The target was a bacterial VOC domain-containing protein: MEITLNHTIVSSHDNVSSAKYYERIFGFEFIKVWGHFAVVKVNQTLSLDFMNASDFSTQHYAFKVSDVQFDEIFARIKNESIPFGSGPVSFDDGKINNNDGGRGVYFKDPNGHMLEIITKDYVLD

The starting binder was a nanobody, numbered sequentially along its chain: QVQLQESGGGLVQAGGSLRLSCAVSGITFSTYWMYWYRQAPGKQRELVAIIDKDGIEIYADSAKGRFTISRDNTKNTVYLQMDNLKPEDTAVYYCNAKKFLRSYWGQGTQVTVSS

Co-folded model of the target and the binder:
Amino acid sequence: MEITLNHTIVSSHDNVSSAKYYERIFGFEFIKVWGHFAVVKVNQTLSLDFMNASDFSTQHYAFKVSDVQFDEIFARIKNESIPFGSGPVSFDDGKINNNDGGRGVYFKDPNGHMLEIITKDYVLD
Amino acid sequence: QVQLQESGGGLVQAGGSLRLSCAVSGITFSTYWMYWYRQAPGKQRELVAIIDKDGIEIYADSAKGRFTISRDNTKNTVYLQMDNLKPEDTAVYYCNAKKFLRSYWGQGTQVTVSS
Repeated sequence: MEITLNHTIVSSHDNVSSAKYYERIFGFEFIKVWGHFAVVKVNQTLSLDFMNASDFSTQHYAFKVSDVQFDEIFARIKNESIPFGSGPVSFDDGKINNNDGGRGVYFKDPNGHMLEIITKDYVLD
Repeated sequence: QVQLQESGGGLVQAGGSLRLSCAVSGITFSTYWMYWYRQAPGKQRELVAIIDKDGIEIYADSAKGRFTISRDNTKNTVYLQMDNLKPEDTAVYYCNAKKFLRSYWGQGTQVTVSS
């Protein structure tokens, strides 16, 4: 069995509202509120535990998706008029990118975290 | 088991209209997000429209203003009303039902728009 990331805490201004945002935009599943956490399943093994915090550093989360999932997620981003862009600095230039032979797009969640979806792995060699 | 059956396709003159239906069985339909996709010969499958479990409608640019997605949870059916059809709308149209990790596809229905 490979080592996998099983869960991680995501700091948020409003944990339930954040969980609903990720469910709505990505198609993840908001499971329940469990103590301090609003728990969202990303896939069979990974969950995001949204926790209310008054002060936190923003993070960058990138999700690899299929071409079909990219189209679905990107349609939702556009429908909600969420600013999006081709890069982490240019997150609002209204363009997608074709880095590494796939498609990619950047946008922010309501907490200021930088989100990214990509259809191909980064080339890390 | 889970079945999605599209109907309502056919041959139509440019500028005409068609209404597609997709009848769904074997799932709790009201909890699923419903999608229409299409695929023209030699092209990749492309998204047309989404309707989520709460009835929010989302359209691809090619469909905006001409197509309307709707659902009837009492009949376990999703619809695509297609108006002002163009020859470039010619494709096989597929419905798709998704809930988290589960995804089910219909067999597709052919729409042919003559010029």

The site combined helices with neighboring strands and loops. Target E72 was surrounded by binder Y35, Y37, I50 and K98, accepting a hydrogen bond from Y37 and forming a salt bridge with K98. Binder W33 rested on target R24, G27 and R76, while I58 covered target A75, R76 and N79. In CDR3, F100 lay against target F28, E29, K41, V42 and N43, and L101 against target N43 and Q44. All structures and binding outcomes here were computed, and none was measured.

The first step combined I58V in CDR2 with F100W in CDR3, and the binder was predicted to fall far short of the starting design. No reliable binding mode emerged. Valine shortened the side chain over the target helix and tryptophan enlarged the ring beside the strands, but their effects could not be separated.

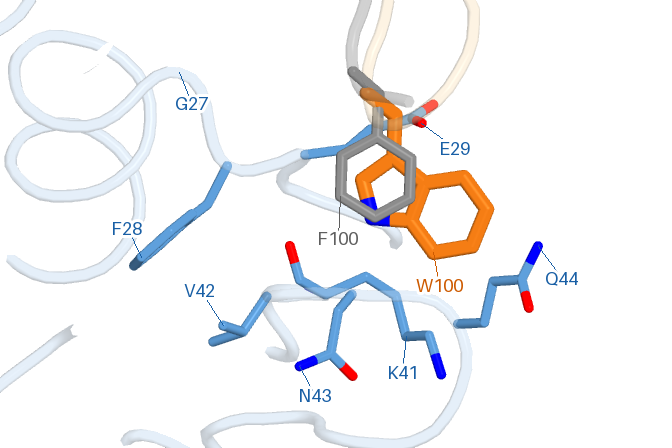
F100W beside target F28, E29 and K41 to Q44, with the old side chain gray, the new one orange and target residues blue. These views use one predicted model apiece and draw its polar contacts as dashes; the text counts only contacts that most of the models share.

F100Y alone was strongly unfavorable for predicted binding, and the complex lost its defined geometry. Tyrosine added only a hydroxyl, suggesting that the surface around target F28 and V42 accommodated a polar ring tip poorly.

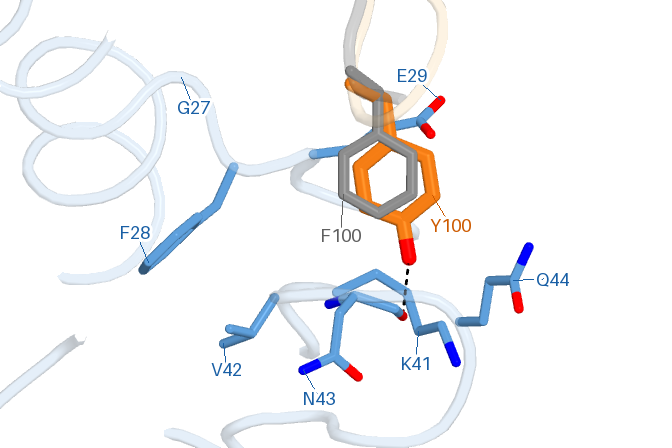
F100Y with target G27 to E29 and K41 to Q44.

W33T in CDR1, together with F100Q, was expected to lower affinity sharply. The binder could not be placed with confidence. Both mutations exchanged aromatic rings for smaller polar groups, plausibly weakening the packing at target R24 and R76 as well as around target F28.

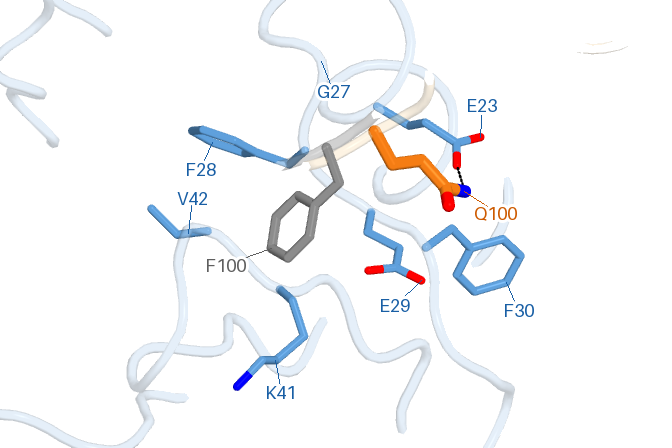
F100Q with target E23, G27 to F30, K41 and V42.

For the variant carrying W33N, I58L and F100Y, the computed result was a large loss, with no settled orientation on the target. F100Y had done as much by itself, so little could be learned about the other two mutations.

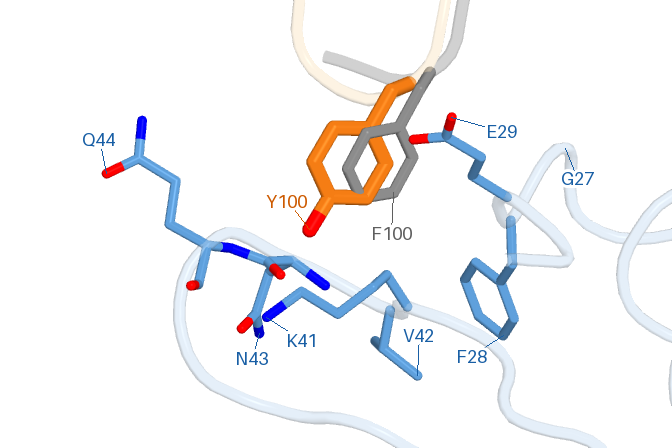
F100Y near target F28, E29, K41, V42 and N43.

In silico, L101Q lowered affinity greatly and left the docking uncertain. Although target N43 and Q44 were polar, they apparently suited a leucine packed against them better than a flexible amide of similar size.

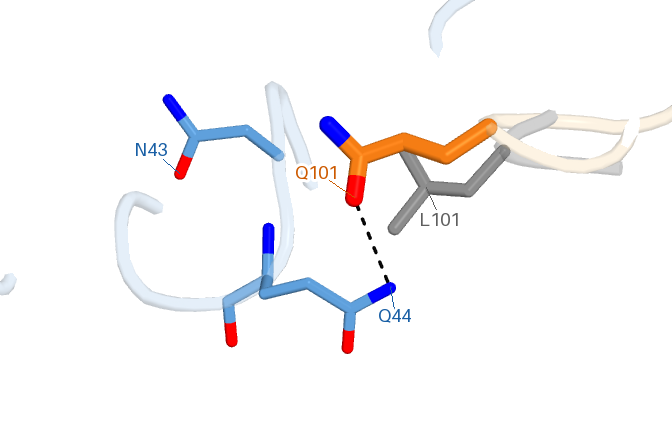
L101Q beside target N43 and Q44.

With F100G in place, the binder was predicted to outbind the starting design, and it became the current lead. Glycine gave up the ring's packing and only grazed target G27 and E29, while binder I50 and K98 lost their packing against target E72. These losses did not explain the gain, although glycine may have let CDR3 adopt a more comfortable backbone conformation.

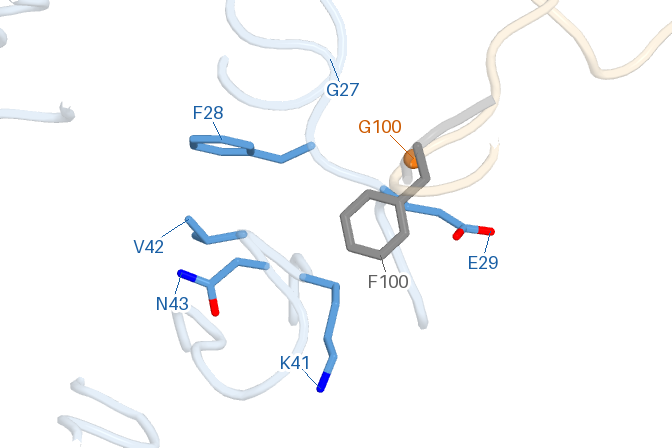
F100G with target G27 to E29 and K41 to N43.

K99R in CDR3 was about neutral for modelled binding and was not retained. Lysine had packed against target E29, whereas arginine formed a salt bridge with it. The cost of stripping water from charged groups may have offset the new pairing.

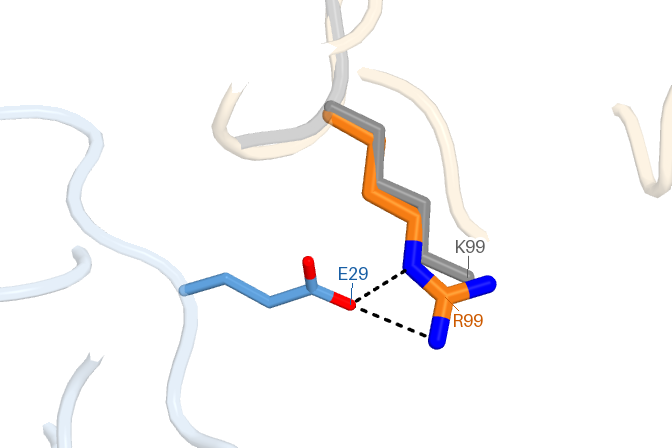
K99R beside target E29.

I58V with L101P was expected to reduce affinity severely relative to the current lead, and no credible complex was obtained. Proline both removed the leucine that met target N43 and Q44 and constrained the CDR3 backbone. The earlier result with L101Q made position 101 the likelier cause, without proving it.

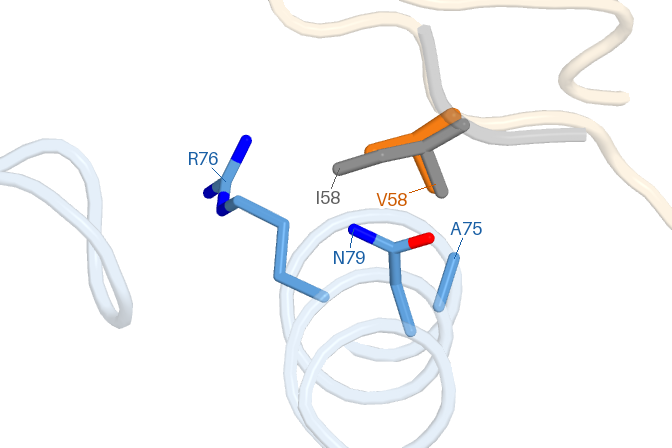
I58V with target A75, R76 and N79.

For E57Q in CDR2, the prediction was near parity with the current lead, which was kept. Glutamate and glutamine each made only glancing contact with target N79, so the charge seemed to matter little. Binder L47 also lost its packing on target D71, at no evident cost.

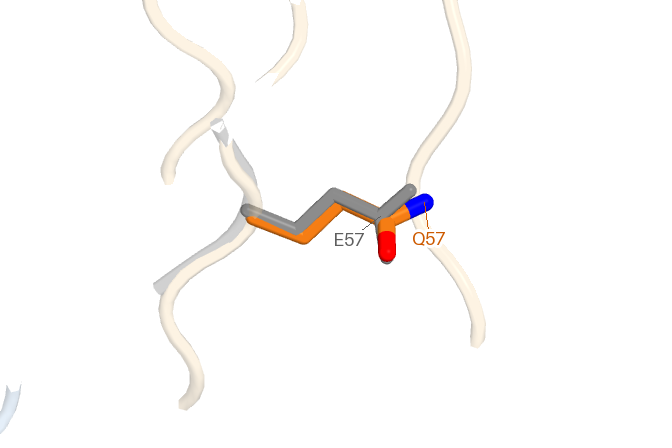
E57Q, with no target residue close enough to be drawn.

In the model, the combination of I56L, K98A and K99L lowered affinity steeply, leaving no dependable arrangement of the two proteins. Binder I56 had merely brushed target N79, but K98 had paired with target E72 and K99 had lain against target E29. Removing both positive charges from this acidic surface was a plausible cause.

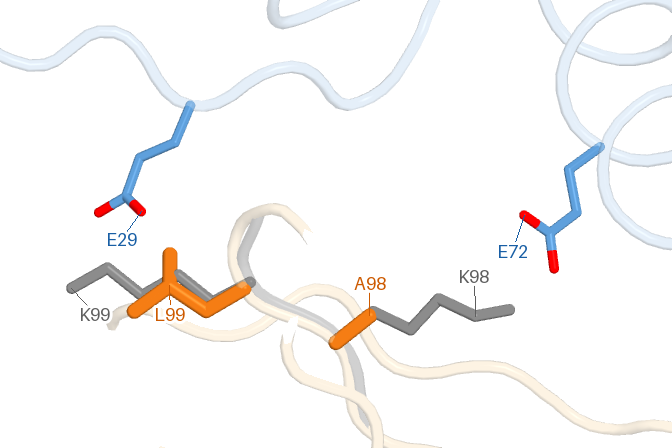
K98A and K99L with target E29 and E72, the variant laid onto the earlier design's pose.

With I58V and K99R together, the binder was predicted to surpass the current lead, and both mutations were carried forward. Valine kept the packing on target A75, R76 and N79, and arginine again paired with target E29. Binder L47 gained contact with target E72, and I50 with target E72 and R76. Because K99R alone had been about neutral, valine probably contributed, independently or in concert with arginine, perhaps by letting the binder settle closer to the helix.

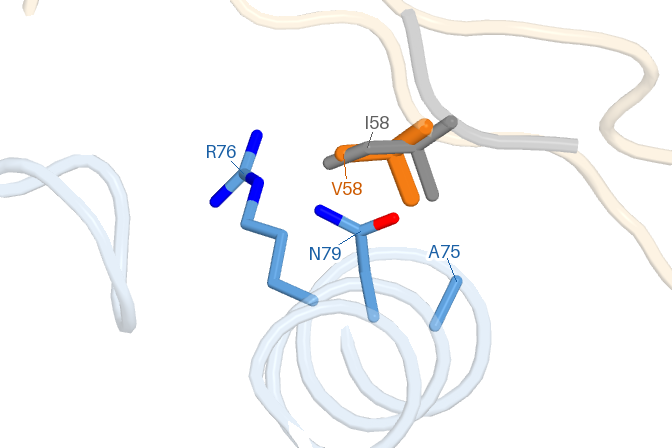
I58V next to target A75, R76 and N79.

K98Y was highly unfavorable for computed binding, and the binder's placement became unreliable. A neutral, bulky ring could not reproduce the lysine's salt bridge with target E72, which pointed to that pairing as an anchor.

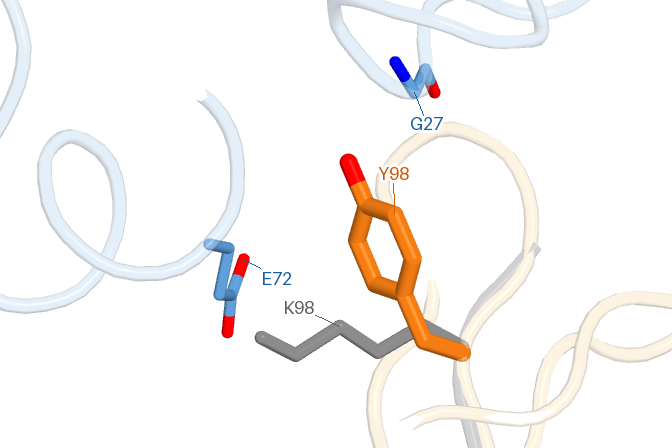
K98Y with target G27 and E72, the variant laid onto the earlier design's pose.

The CDR3 mutations K98R, R99Q and G100A were together expected to weaken binding greatly, and gave no well-defined complex. They reshaped the cation facing target E72, removed the charge facing target E29 and restricted the loop's flexibility. Any of these could have been responsible.

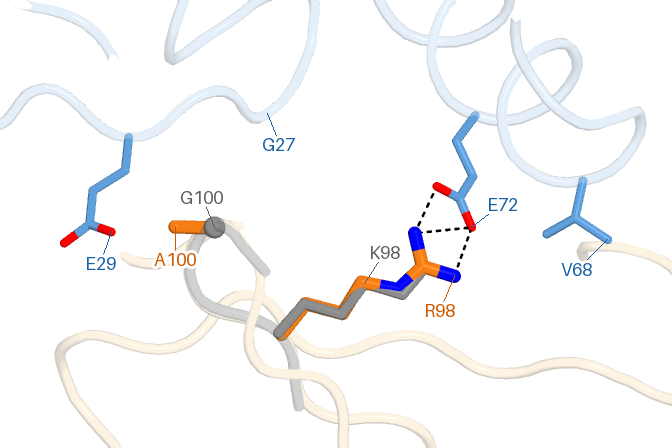
K98R and G100A with target G27, E29, V68 and E72.

For I50Y in CDR2, the modelled result was a gain, and this variant became the current lead. Isoleucine had packed on target E72 and R76. Tyrosine still packed on E72 and added a hydrogen bond to its backbone, while binder D52 gained a salt bridge with target R76. The longer side chain, with its hydroxyl, seemed to reach a polar partner unavailable to isoleucine.

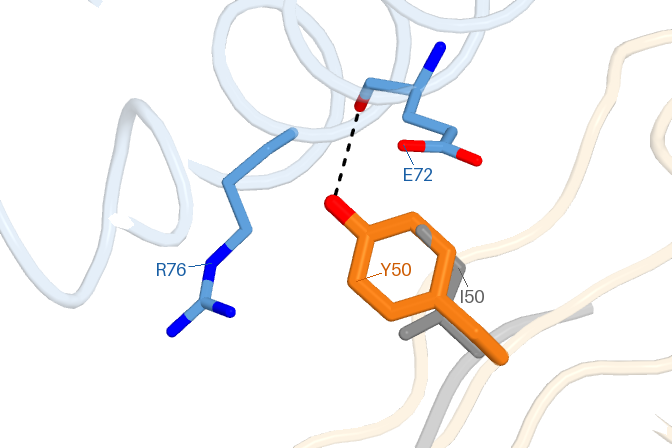
I50Y with target E72 and R76.

In silico, Y35H in CDR1, I56V in CDR2 and G100F in CDR3 jointly raised affinity, and all three were adopted. Histidine packed on target E72 as tyrosine had, and valine, like isoleucine, scarcely reached target R76. The returning phenylalanine recovered its contacts with target F28, E29, K41, V42 and N43. This was the most visible change, but it was not isolated, and removing the same ring had helped in the starting background.

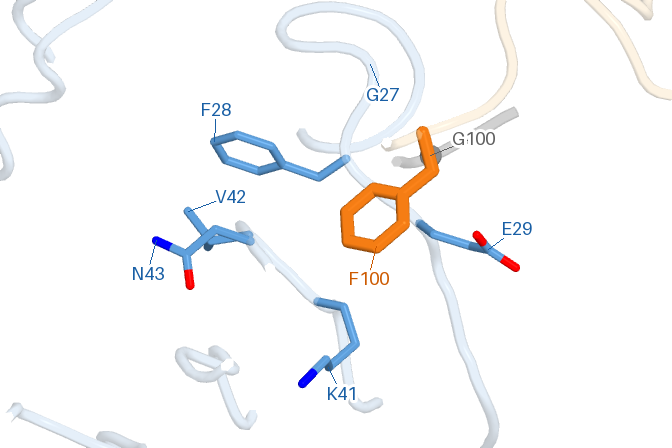
G100F with target G27 to E29 and K41 to N43.

With F100Y in place on this background, the binder was predicted to underperform the current lead. Tyrosine kept contact with target E29, K41 and N43 and made a hydrogen bond to the backbone of N43, but no longer packed on target F28 or V42. The polar bond apparently did not repay the lost nonpolar contact, consistent with the earlier setback from this mutation.

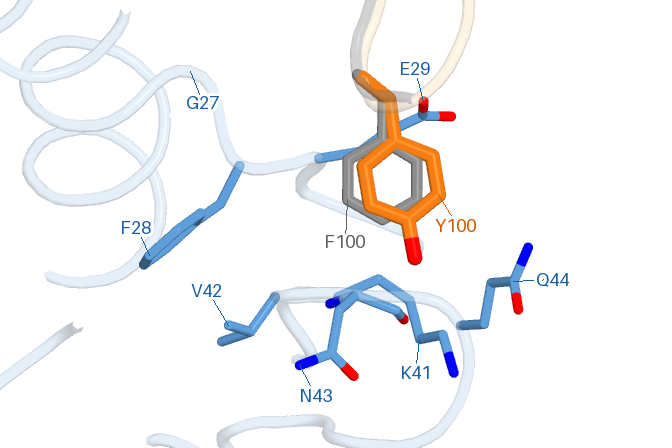
F100Y among target G27 to E29 and K41 to Q44.

Y50M, V58L and F100L were together very unfavorable for predicted binding, and no trustworthy docking remained. Methionine could not supply the hydroxyl that bonded to the backbone of target E72, and the leucines changed the shapes presented to target A75 and F28. Their separate effects were unresolved.

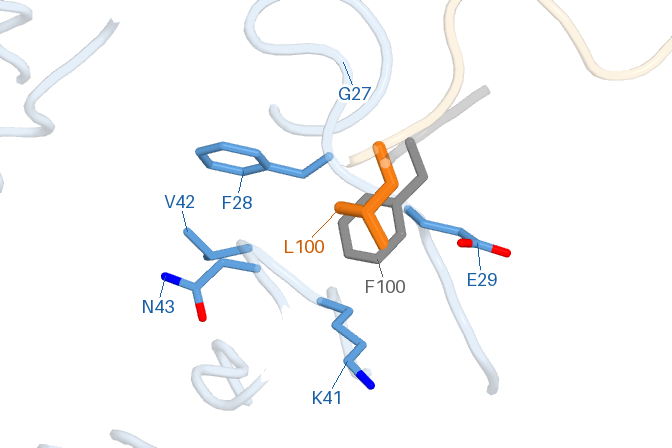
F100L with target G27 to E29 and K41 to N43.

The best design overall carried Y35H, I50Y, I56V, I58V and K99R, with F100 restored. It was predicted to bind far better than the start, through a confidently modelled interface: QVQLQESGGGLVQAGGSLRLSCAVSGITFSTYWMHWYRQAPGKQRELVAYIDKDGVEVYADSAKGRFTISRDNTKNTVYLQMDNLKPEDTAVYYCNAKRFLRSYWGQGTQVTVSS

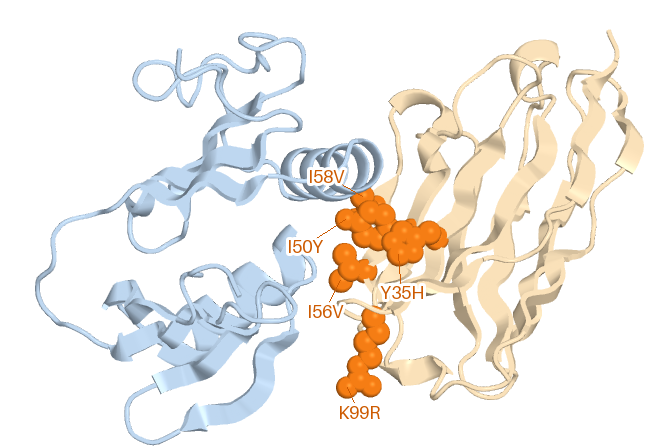
The final complex, with the target pale blue, the binder pale orange and side chains that differ from the start as orange spheres.

The predictions favored a binder organized around target E72, with lysine at 98 for its charge, tyrosine at 37 bonding to it, histidine at 35 packed against it and tyrosine at 50 reaching its backbone. Compact valine at 58 suited target A75, R76 and N79. Further salt bridges joined binder D52 to target R76, K53 to target E23, D61 to target K78 and R99 to target E29, although the last brought no gain alone. Tryptophan at 33 covered target R24 and G27, but was never varied by itself.

In CDR3, the predictions favored leucine at 101 against target N43 and Q44 and, depending on the background, either phenylalanine or glycine at 100. The clearest changes to avoid were tyrosine at 100, glutamine at 101 and loss of the positive charge at 98.